The target is the proteinase inhibitor I36 SMPI from Actinosynnema, and the sequence used here may be just one domain of it.

Target sequence: MTTSKPIAALATALLALAAAPGAHAATAVADAPAQATCEFAGTLCLWDRTGFTGTRFTVSPFPPGTATCVDLVEHGWGERARSAVNTSTKTMALFLTDDCTGHPYPVDAGSSQSELNIAANSAWVQ

The site is mostly loop, with a little strand. The stretch from Leu96 to Pro106 offers hydrophobic side chains, acidic groups, a histidine and exposed backbone, and Glu79, Thr91 and Ile118 lie around it. The binder is an antibody Fv, made of a heavy variable domain (VH) and a light one (VL).

Starting design: VH: QVQLVQSGAEVKKPGASVKVSCKASGFTFTDYEMHWVRQAPGQRLEWMGWIYAGKGTTIYDAKFQGRVTITRDTSASTAYMELSSLRSEDTAVYYCARLGTRRDPSDVWGQGTLVTVSS VL: DIVMTQSPDSLAVSLGERATINCKSSQSEGLSLLLKLYLAWYQQKPGQPPKLLIYWASTRASGVPDRFSGSGSGTDFTLTISSLQAEDVAVYYCKQGLYPSTFGGGTKVEIK

Predicted structure:
């Protein structure tokens, strides 16, 4: 009985301010710094707007050091991510499929991508 | 028998568009990503983009963004590649391919379609 | 974009001798494991589509003779034909399968 879920719920905690899914709720979130922090080690941070703004979703491998496929669609993040930060020392990957079975779009170790060229449905984290 | 069969050779004038078809058989088309790769005479292979046949979502190499459109028809198990604003340097053999992934490492390649762009 | 550099551009080898083809990716820290998982070698004969020989850097595709082997890690990869046969005359390409996918420049192998 492990609550092994990455703190994707923590991204939801930041979303608590966006209780009303309107442009007005998003305005408060959109004021997040352009270099908005991915403060977790070994983590893939995704934002639903370019430039690391908007709502954030975070994914970390569990247990640490284990490659894991995360179905973004199951978490309400299908085709939603627009920018990403990878704080790990390993390249992670995004996919058009929802089960990491397609071809990888890399998010390099330690890199920031202010604009993603993929409408991702799954993420492979390691 | 797993195969990809492409439409026939085309001759086009500069400024025109070409649409190449790629009919799949022998596998569940909607489970796979379909790639397009071209090869100009005497040159290396050049990847252009892919489509996930199940959802119809695409991604393109930046070199072709704005000129290439990859589509599919799931009822016909057929992928298409359309290249617009053709120029003489677009003369090449165009391949469709089901390239290997970690789930299924096998490749299936179409026979190639020669597109010649000349005035 | 990851650039794949093959060497040599051409290679003449006597029948039954070893042919060795190298492929080097442009540097990218932290990519080595993912690159290996999507590194492939292809054989292409005139007028034909490429034929997959090796995937995952070192695994032979189904139906490929044992004389073909792949090795390497990090940024440096090698295709070896241990005993060249007449039917092995072709151009050989390495490919990395990460977005955007790129091929090496090719190595033409001939009988000497």
């Amino acid at each position: 009985m492990t609550t092994s879920k990455p703190i994707a719920a923590l991204a939801t905690a930041l979303l608590a301010l966006a209780a009303a899914p309107g442009a007005h709720a998003a305005t408060a979130v959109a004021d997040a710094p352009a270099q908005a922090t991915c403060e977790f080690a070994g983590t893939l941070c995704l934002w639903d707007r370019t430039g690391f703004t908007g709502t954030r979703f975070t994914v970390s491998p569990f247990p640490p050091g284990t490659a894991t496929c995360v179905d973004l669609v199951e978490h309400g993040w299908g085709e939603r991510a627009r920018s990403a930060v990878n704080t790990s020392t390993k390249t992670m990957a995004l996919f058009l499929t929802d089960d990491c079975t397609g071809h990888p779009y890399p998010v390099d170790a330690g890199s920031s991508q202010s604009e993603l060229n993929i409408a991702a449905n799954s993420a492979w984290v390691q | 028998q797993v195969q990809l069969v492409q439409s026939g050779a085309e001759v086009k004038k500069p400024g025109a568009s070409v649409k190449v078809s790629c009919k799949a058989s022998g596998f569940t088309f909607t489970d796979y990503e379909m790639h397009w790769v071209r090869q100009a005479p005497g040159q290396r292979l050049e990847w252009m983009g892919w489509i996930y046949a199940g959802k119809g979502t695409t991604i393109y190499d930046a070199k072709f963004q704005g000129r290439v459109t990859i589509t599919r028809d799931t009822s016909a198990s057929t992928a298409y590649m359309e290249l617009s604003s053709l120029r003489s340097e677009d003369t090449a053999v165009y391949y469709c391919a089901r390239l290997g992934t970690r789930r299924d490492p096998s490749d299936v390649w179409g026979q190639g379609t020669l597109v010649t762009v000349s005035s | 974009d990851i650039v794949m550099t093959q060497s040599p551009d051409s290679l003449a080898v006597s029948l039954g001798e070893r042919a060795t083809i190298n492929c080097k990716s442009s540097q990218s820290e932290g990519l080595s494991l993912l690159l290996k998982l999507y590194l492939a070698w292809y054989q292409q004969k005139p007028g034909q589509p490429p034929k997959l020989l090796i995937y995952w850097a070192s695994t032979r595709a189904s139906g490929v003779p044992d004389r073909f082997s792949g090795s390497g890690s990090g940024t440096d990869f090698t295709l070896t034909i241990s005993s060249l046969q007449a039917e092995d005359v072709a151009v050989y390409y390495c490919k990395q399968g990460l977005y955007p996918s790129t091929f090496g420049g090719g190595t033409k192998v001939e009988i000497k």

Numbering is sequential along each chain and follows no antibody scheme. Binder residues are marked VH or VL, and unmarked residues belong to the target. Every structure and binding outcome described here is computed, not measured.

In the starting design, VH Glu33, VH His35 and the backbone of VH Gly100 hydrogen-bond to His103. VH Trp50 and VH Tyr52 cover Leu96, while VL Leu98 and VL Tyr99 lie along Pro104 to Pro106. Salt bridges join VH Lys55 to Glu79 and VH Arg103 to Asp99. Each trial edits the best design so far and is compared with it.

Trial 1 makes two edits, VH Thr58 to Pro and VL Leu33 to Phe: a better binder, by prediction. VH Thr58, in CDR-H2, only grazes Leu96, and the proline has no lasting target contact. In CDR-L1, the phenylalanine brushes Trp124 and Gln126, where the leucine had no steady partner. The clearer changes are next to the proline: VH Thr57 gains a hydrogen bond to Glu79 and contact with Leu96, and VH Ile59 reaches Asn117. Proline restricts the backbone and may settle this loop, but the edits are not tested separately. Both are carried forward.

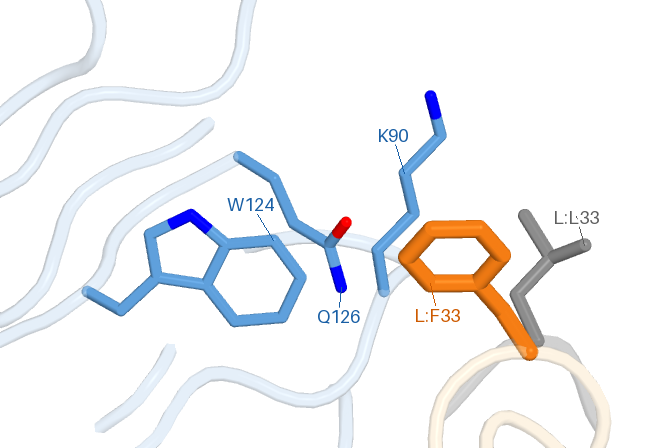
VL Leu33 to Phe near target Lys90, Trp124 and Gln126, with the old side chain in gray, the new one in orange and target residues in blue. Each close-up shows one of several predicted models, with close polar atoms joined by dashes; the description keeps to bonds found in a majority of the models.

Trial 2 concerns VH Leu99 to Asp together with VL Glu29 to Leu, and predicted binding worsens. VH Leu99, in CDR-H3, hydrogen-bonds to His103 through its backbone. The aspartate also bonds to His103 and rests against it, but VH His35 and VH Gly100 lose their hydrogen bonds to that residue, and VH Thr101 loses contact with it. VL position 29 has no steady partner in either form. A new polar group may be disturbing an existing network more than adding to it. Neither edit is kept.

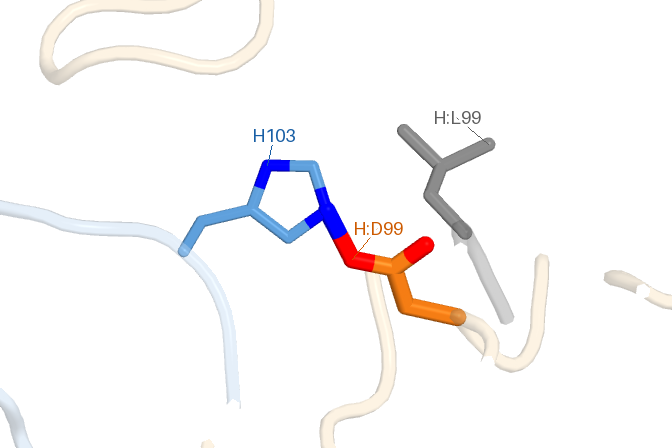
VH Leu99 to Asp beside target His103.

In trial 3, the prediction is that VH Tyr52 to Gly weakens binding. The tyrosine ring in CDR-H2 lies against Leu96 and Thr97, whereas glycine, with no side chain, hardly reaches Leu96. VH Ile59 moves onto Leu96 and VH Lys55 regains its salt bridge to Glu79, but these adjustments apparently cannot replace a broad ring covering hydrophobic surface. The tyrosine stays.

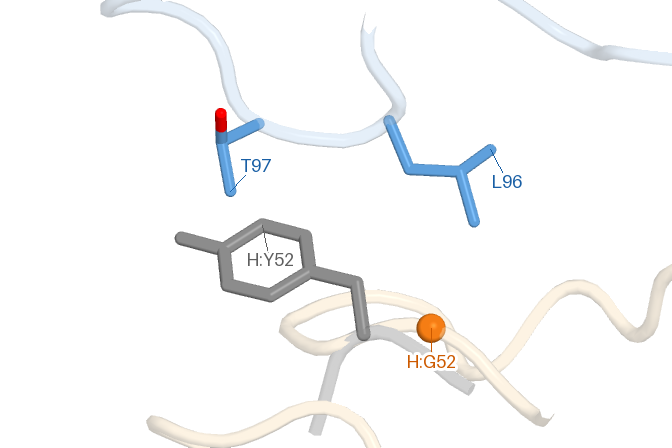
VH Tyr52 to Gly beside target Leu96 and Thr97.

In trial 4, the binder bearing VH Glu33 to Ile and VH Leu99 to Ile is predicted to engage the target far less tightly than the best design so far. VH Glu33, in CDR-H1, touches Gly102 and hydrogen-bonds to both the side chain and the backbone of His103. Both isoleucines touch His103, but the hydrogen bonds from these positions disappear, as does the one from VH Gly100. Hydrocarbon seems a poor substitute for polar partners here, although the loss cannot be divided between the edits. Both are dropped.

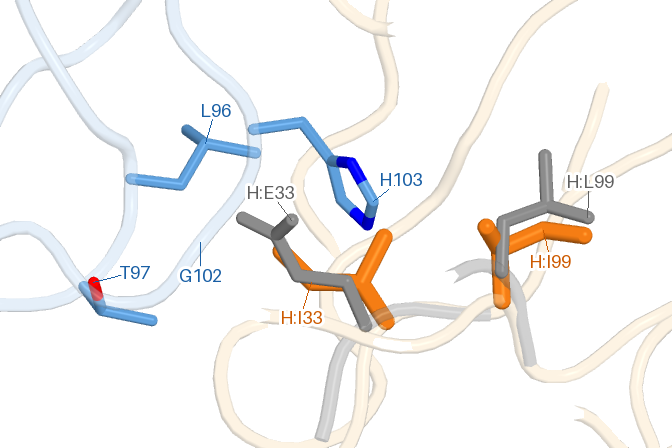
VH Glu33 to Ile and VH Leu99 to Ile among target Leu96, Thr97, Gly102 and His103.

Trial 5 is VL Leu98 to Lys: a far worse binder, as modelled. The leucine in CDR-L3 rests against Pro104 and Pro106, whose rings make a nonpolar surface. With lysine, the complex cannot be placed reliably, so there are no new contacts to interpret. A likely reason is that a charged group pays to shed its water and finds no partner among prolines. The leucine stays.

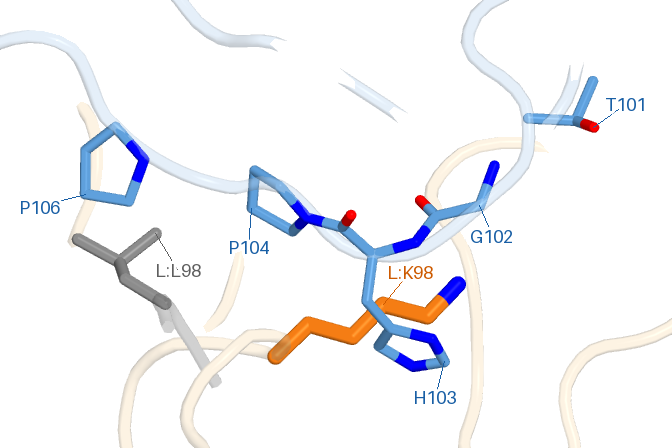
VL Leu98 to Lys, with the variant laid onto the earlier design's pose, near target Thr101, Gly102, His103, Pro104 and Pro106.

Trial 6 takes VH Glu33 to Asn on its own, and computed binding worsens greatly. The glutamate reaches Gly102 and His103, but the asparagine variant yields no trustworthy binding arrangement. Asparagine can form hydrogen bonds, yet it is shorter and uncharged. Polarity alone therefore seems insufficient, and reach, charge or both may matter. The edit is discarded.

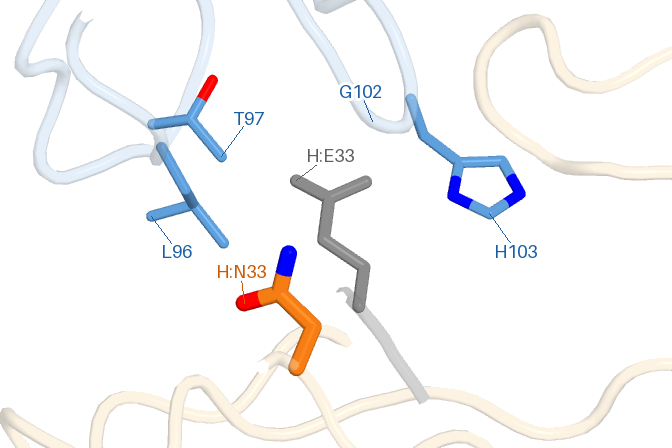
VH Glu33 to Asn near target Leu96, Thr97, Gly102 and His103.

In trial 7, the expectation is that VH Ile59 to Ser, paired with VL Tyr99 to Ser, weakens binding by a large margin. The isoleucine in CDR-H2 lies against Tyr105, Asn117 and Ile118, and its replacement offers only a hydrogen bond to the Asn117 backbone. In CDR-L3, serine retains the tyrosine's backbone hydrogen bond to Pro104 and its contact with Tyr105, though with a much smaller side chain. Lost nonpolar bulk around Tyr105 is a plausible cause, and either edit could contribute. Neither is kept.

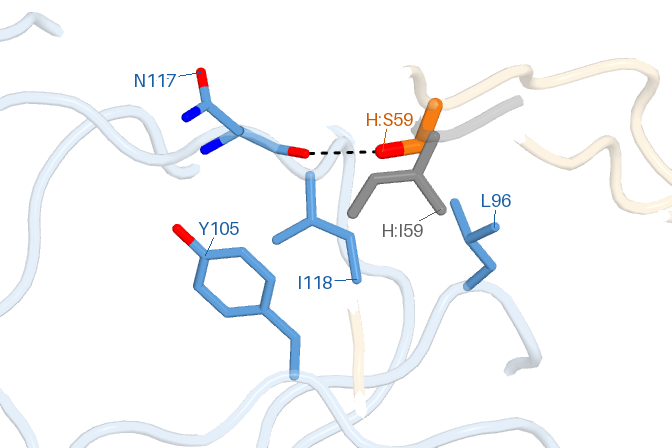
VH Ile59 to Ser near target Leu96, Tyr105, Asn117 and Ile118.

In trial 8, the binder with VH Thr57 to Tyr and VH Thr101 to Leu is modelled as holding the target less tightly. At VH position 57, tyrosine lies against Glu79 and Ala119 but gives up the threonine's hydrogen bond to Glu79 and its contact with Leu96. In CDR-H3, leucine touches the target's Thr101 and Gly102 but loses the hydrogen bond to that threonine's backbone and the contact with His103. Each edit trades a small hydrogen-bonding residue for bulk, which may explain the result. Both are dropped.

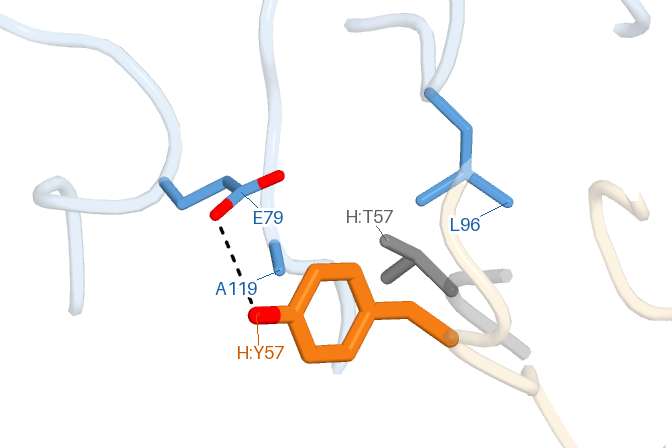
VH Thr57 to Tyr near target Glu79, Leu96 and Ala119.

Trial 9 combines VH Lys55 to Arg, VH Thr57 to Asn and VL Leu37 to Asn: a better binder in the prediction. VH Lys55, in CDR-H2, now touches only Asn121. Arginine keeps that contact and adds a salt bridge to Glu79, a pairing that suits its broad, charged tip. VH Asn57 lacks the threonine's hydrogen bond and only skims Glu79, Leu96, Ala119 and Asn121. VL position 37 has no steady target contact before or after. The salt bridge may help, but no edit can be credited alone. All three are carried forward.

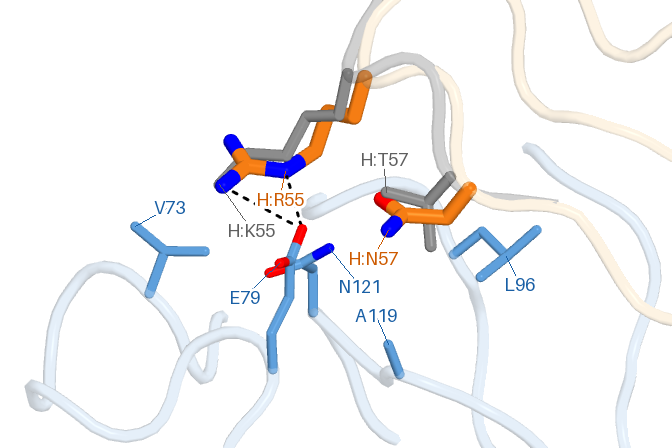
VH Thr57 to Asn and VH Lys55 to Arg among target Val73, Glu79, Leu96, Ala119 and Asn121.

The subject of trial 10 is VH Trp50 to Thr, and predicted binding improves. The tryptophan in CDR-H2 touches Leu96 and His103, while threonine touches only Leu96. Meanwhile VH Arg55 leaves Glu79 and Asn121, settles against Val73 and Asp98, and forms a salt bridge with Asp98. Why should a smaller side chain help? Removing the large ring may let the target sit differently against the loop, so an edit has to be read together with its neighbours. This one is carried forward.

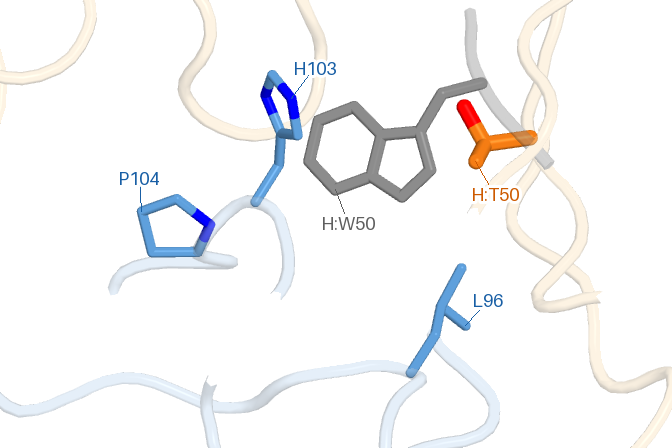
VH Trp50 to Thr near target Leu96, His103 and Pro104.

In trial 11, the prediction is that VL Tyr38 to Phe leaves binding about unchanged. This CDR-L1 tyrosine hydrogen-bonds to the Gly102 backbone and lies against His103 and Pro104. Phenylalanine keeps the ring contacts without the hydrogen bond, and VH Thr101 also loses its bond to the target backbone. The hydroxyl thus appears dispensable when the ring remains. With no gain, the edit is not adopted.

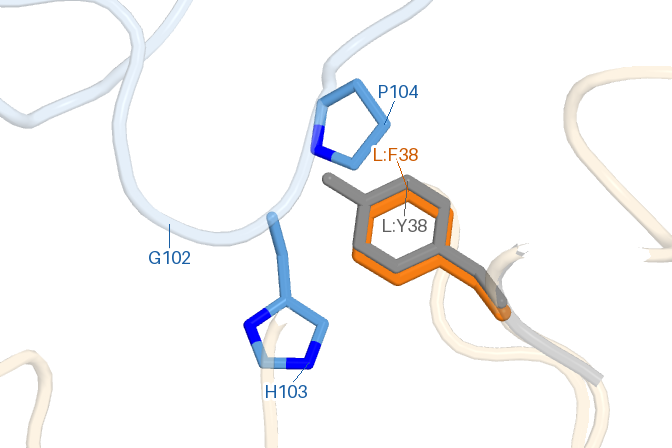
VL Tyr38 to Phe beside target Gly102, His103 and Pro104.

In trial 12, the binder carrying VH Glu33 to Gln and VL Leu34 to Val is expected to engage the target less tightly. The glutamate now touches Thr97 and Gly102 and hydrogen-bonds to the His103 backbone, and glutamine keeps only the Thr97 contact. In CDR-L1, the leucine grazes Thr91, Pro104 and Pro106, and the shorter valine grazes only Thr91. Glutamine matches glutamate in length, so the result hints that the carboxylate itself matters, though the VL edit may share the cost. Neither is kept.

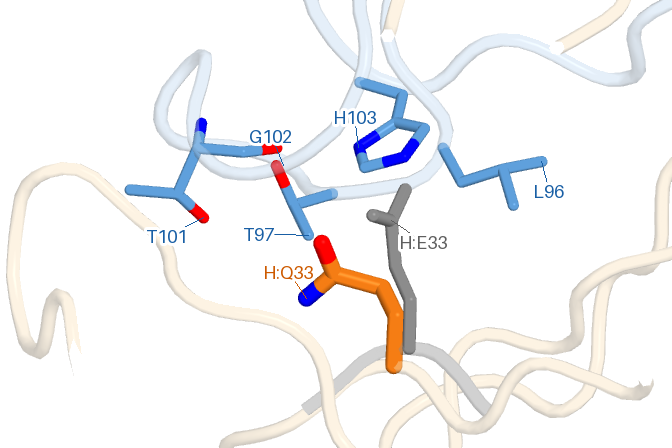
VH Glu33 to Gln near target Leu96, Thr97, Thr101, Gly102 and His103.

Trial 13 is VH Arg55 to Tyr with VH Pro58 to Tyr: essentially no change in predicted binding. VH Tyr55 keeps the arginine's contacts with Val73 and Asp98, with a hydrogen bond to Asp98 in place of the salt bridge. VH Pro58 only skims Leu96, Ile118 and Ala119, while its replacement makes a backbone hydrogen bond with Ala119. VH Tyr60 gains a bond to Asn117, but VH Glu33 loses Thr97 and VH Ile59 loses Leu96. Gains and losses may cancel, and the best design so far stands.

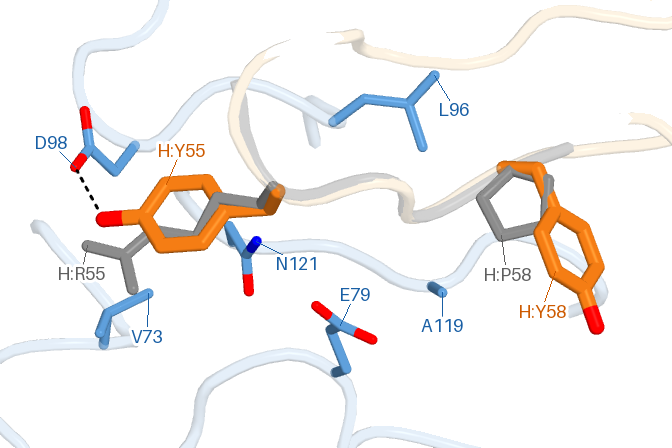
VH Arg55 to Tyr and VH Pro58 to Tyr among target Val73, Glu79, Leu96, Asp98, Ala119 and Asn121.

Trial 14 examines VH Arg55 to Tyr alone, and modelled binding holds about level. Again the tyrosine covers Val73 and Asp98 and hydrogen-bonds to Asp98. Positive charge seems optional here, provided that a long side chain supplies both surface contact and a hydrogen-bond donor. Comparison with trial 13 also suggests that tyrosine at VH position 58 makes little net difference. The arginine is retained.

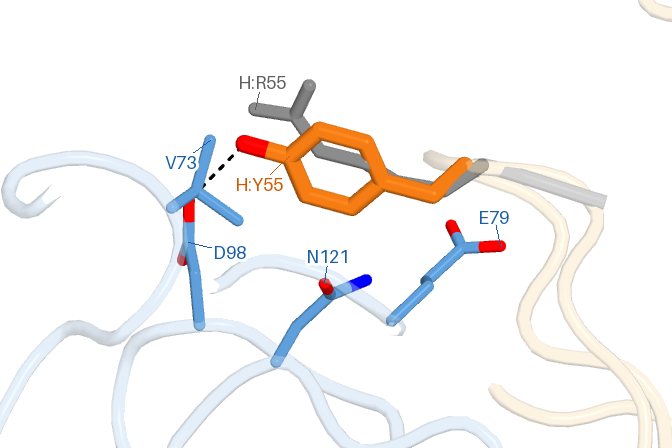
VH Arg55 to Tyr near target Val73, Glu79, Asp98 and Asn121.

In trial 15, the prediction is that VH Thr50 to Trp with VH Asn57 to Thr, both returns to starting residues, weakens binding. In the best design so far, VH Asn57 touches Glu79 and Leu96 and hydrogen-bonds to Asn121 and to the backbones of Leu96 and Ala119. Threonine keeps the Leu96 contact but bonds only to Glu79. Tryptophan adds His103 to the Leu96 contact at VH position 50, and VH Arg55 swings from Val73 and Asp98 back to Glu79 and Asn121. This fits trial 10 and suggests that the asparagine bonds best when VH position 50 is small. Both edits are dropped.

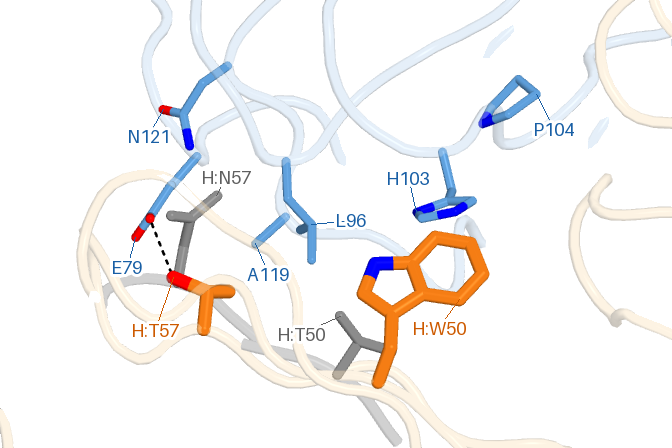
VH Asn57 to Thr and VH Thr50 to Trp among target Glu79, Leu96, His103, Pro104, Ala119 and Asn121.

The overall best is the design from trial 10. It carries VH Trp50 to Thr, VH Lys55 to Arg, VH Thr57 to Asn, VH Thr58 to Pro, VL Leu33 to Phe and VL Leu37 to Asn. It is predicted to bind far better than the starting design, and its interface is modelled with confidence.

Final design: VH: QVQLVQSGAEVKKPGASVKVSCKASGFTFTDYEMHWVRQAPGQRLEWMGTIYAGRGNPIYDAKFQGRVTITRDTSASTAYMELSSLRSEDTAVYYCARLGTRRDPSDVWGQGTLVTVSS VL: DIVMTQSPDSLAVSLGERATINCKSSQSEGLSFLLKNYLAWYQQKPGQPPKLLIYWASTRASGVPDRFSGSGSGTDFTLTISSLQAEDVAVYYCKQGLYPSTFGGGTKVEIK

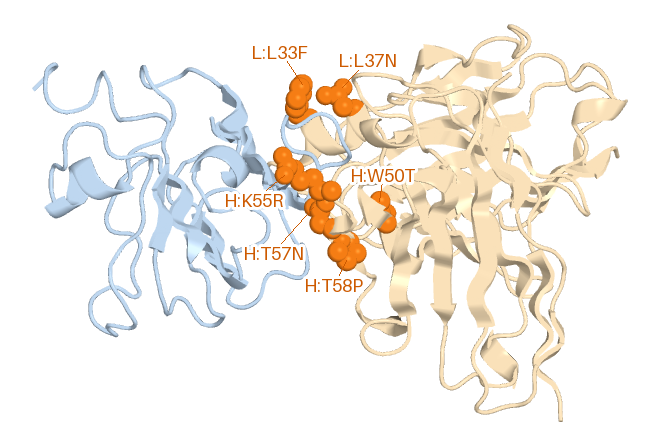
The whole final complex, with the target in pale blue, the binder in pale orange and side chains that differ from the start as orange spheres.

What does this target want from a binder? Around Gly102 and His103, the predictions favor a preserved polar network: glutamate at VH position 33, the backbone of VH Gly100 and a small hydrogen-bonding side chain at VH position 101, with VH Arg103 paired to Asp99 nearby. Along Pro104 to Pro106, they favor nonpolar cover from VL Leu98, VL Tyr99 and VH Ile59, with either tyrosine or phenylalanine at VL position 38. Around Leu96, they favor the ring of VH Tyr52, threonine over tryptophan at VH position 50, and an asparagine at VH position 57 that can bond to the target backbone. At VH position 55, arginine and tyrosine serve Val73 and Asp98 about equally well.

The predictions argue most directly against replacing VH Glu33 with asparagine, putting lysine against the prolines and stripping the ring from VH position 52. On the weaker evidence of paired edits, they also discourage other neutral residues at VH position 33, replacing VH Leu99, shrinking the side chains around Tyr105, and trading the hydrogen bonds at VH positions 57 and 101 for bulk.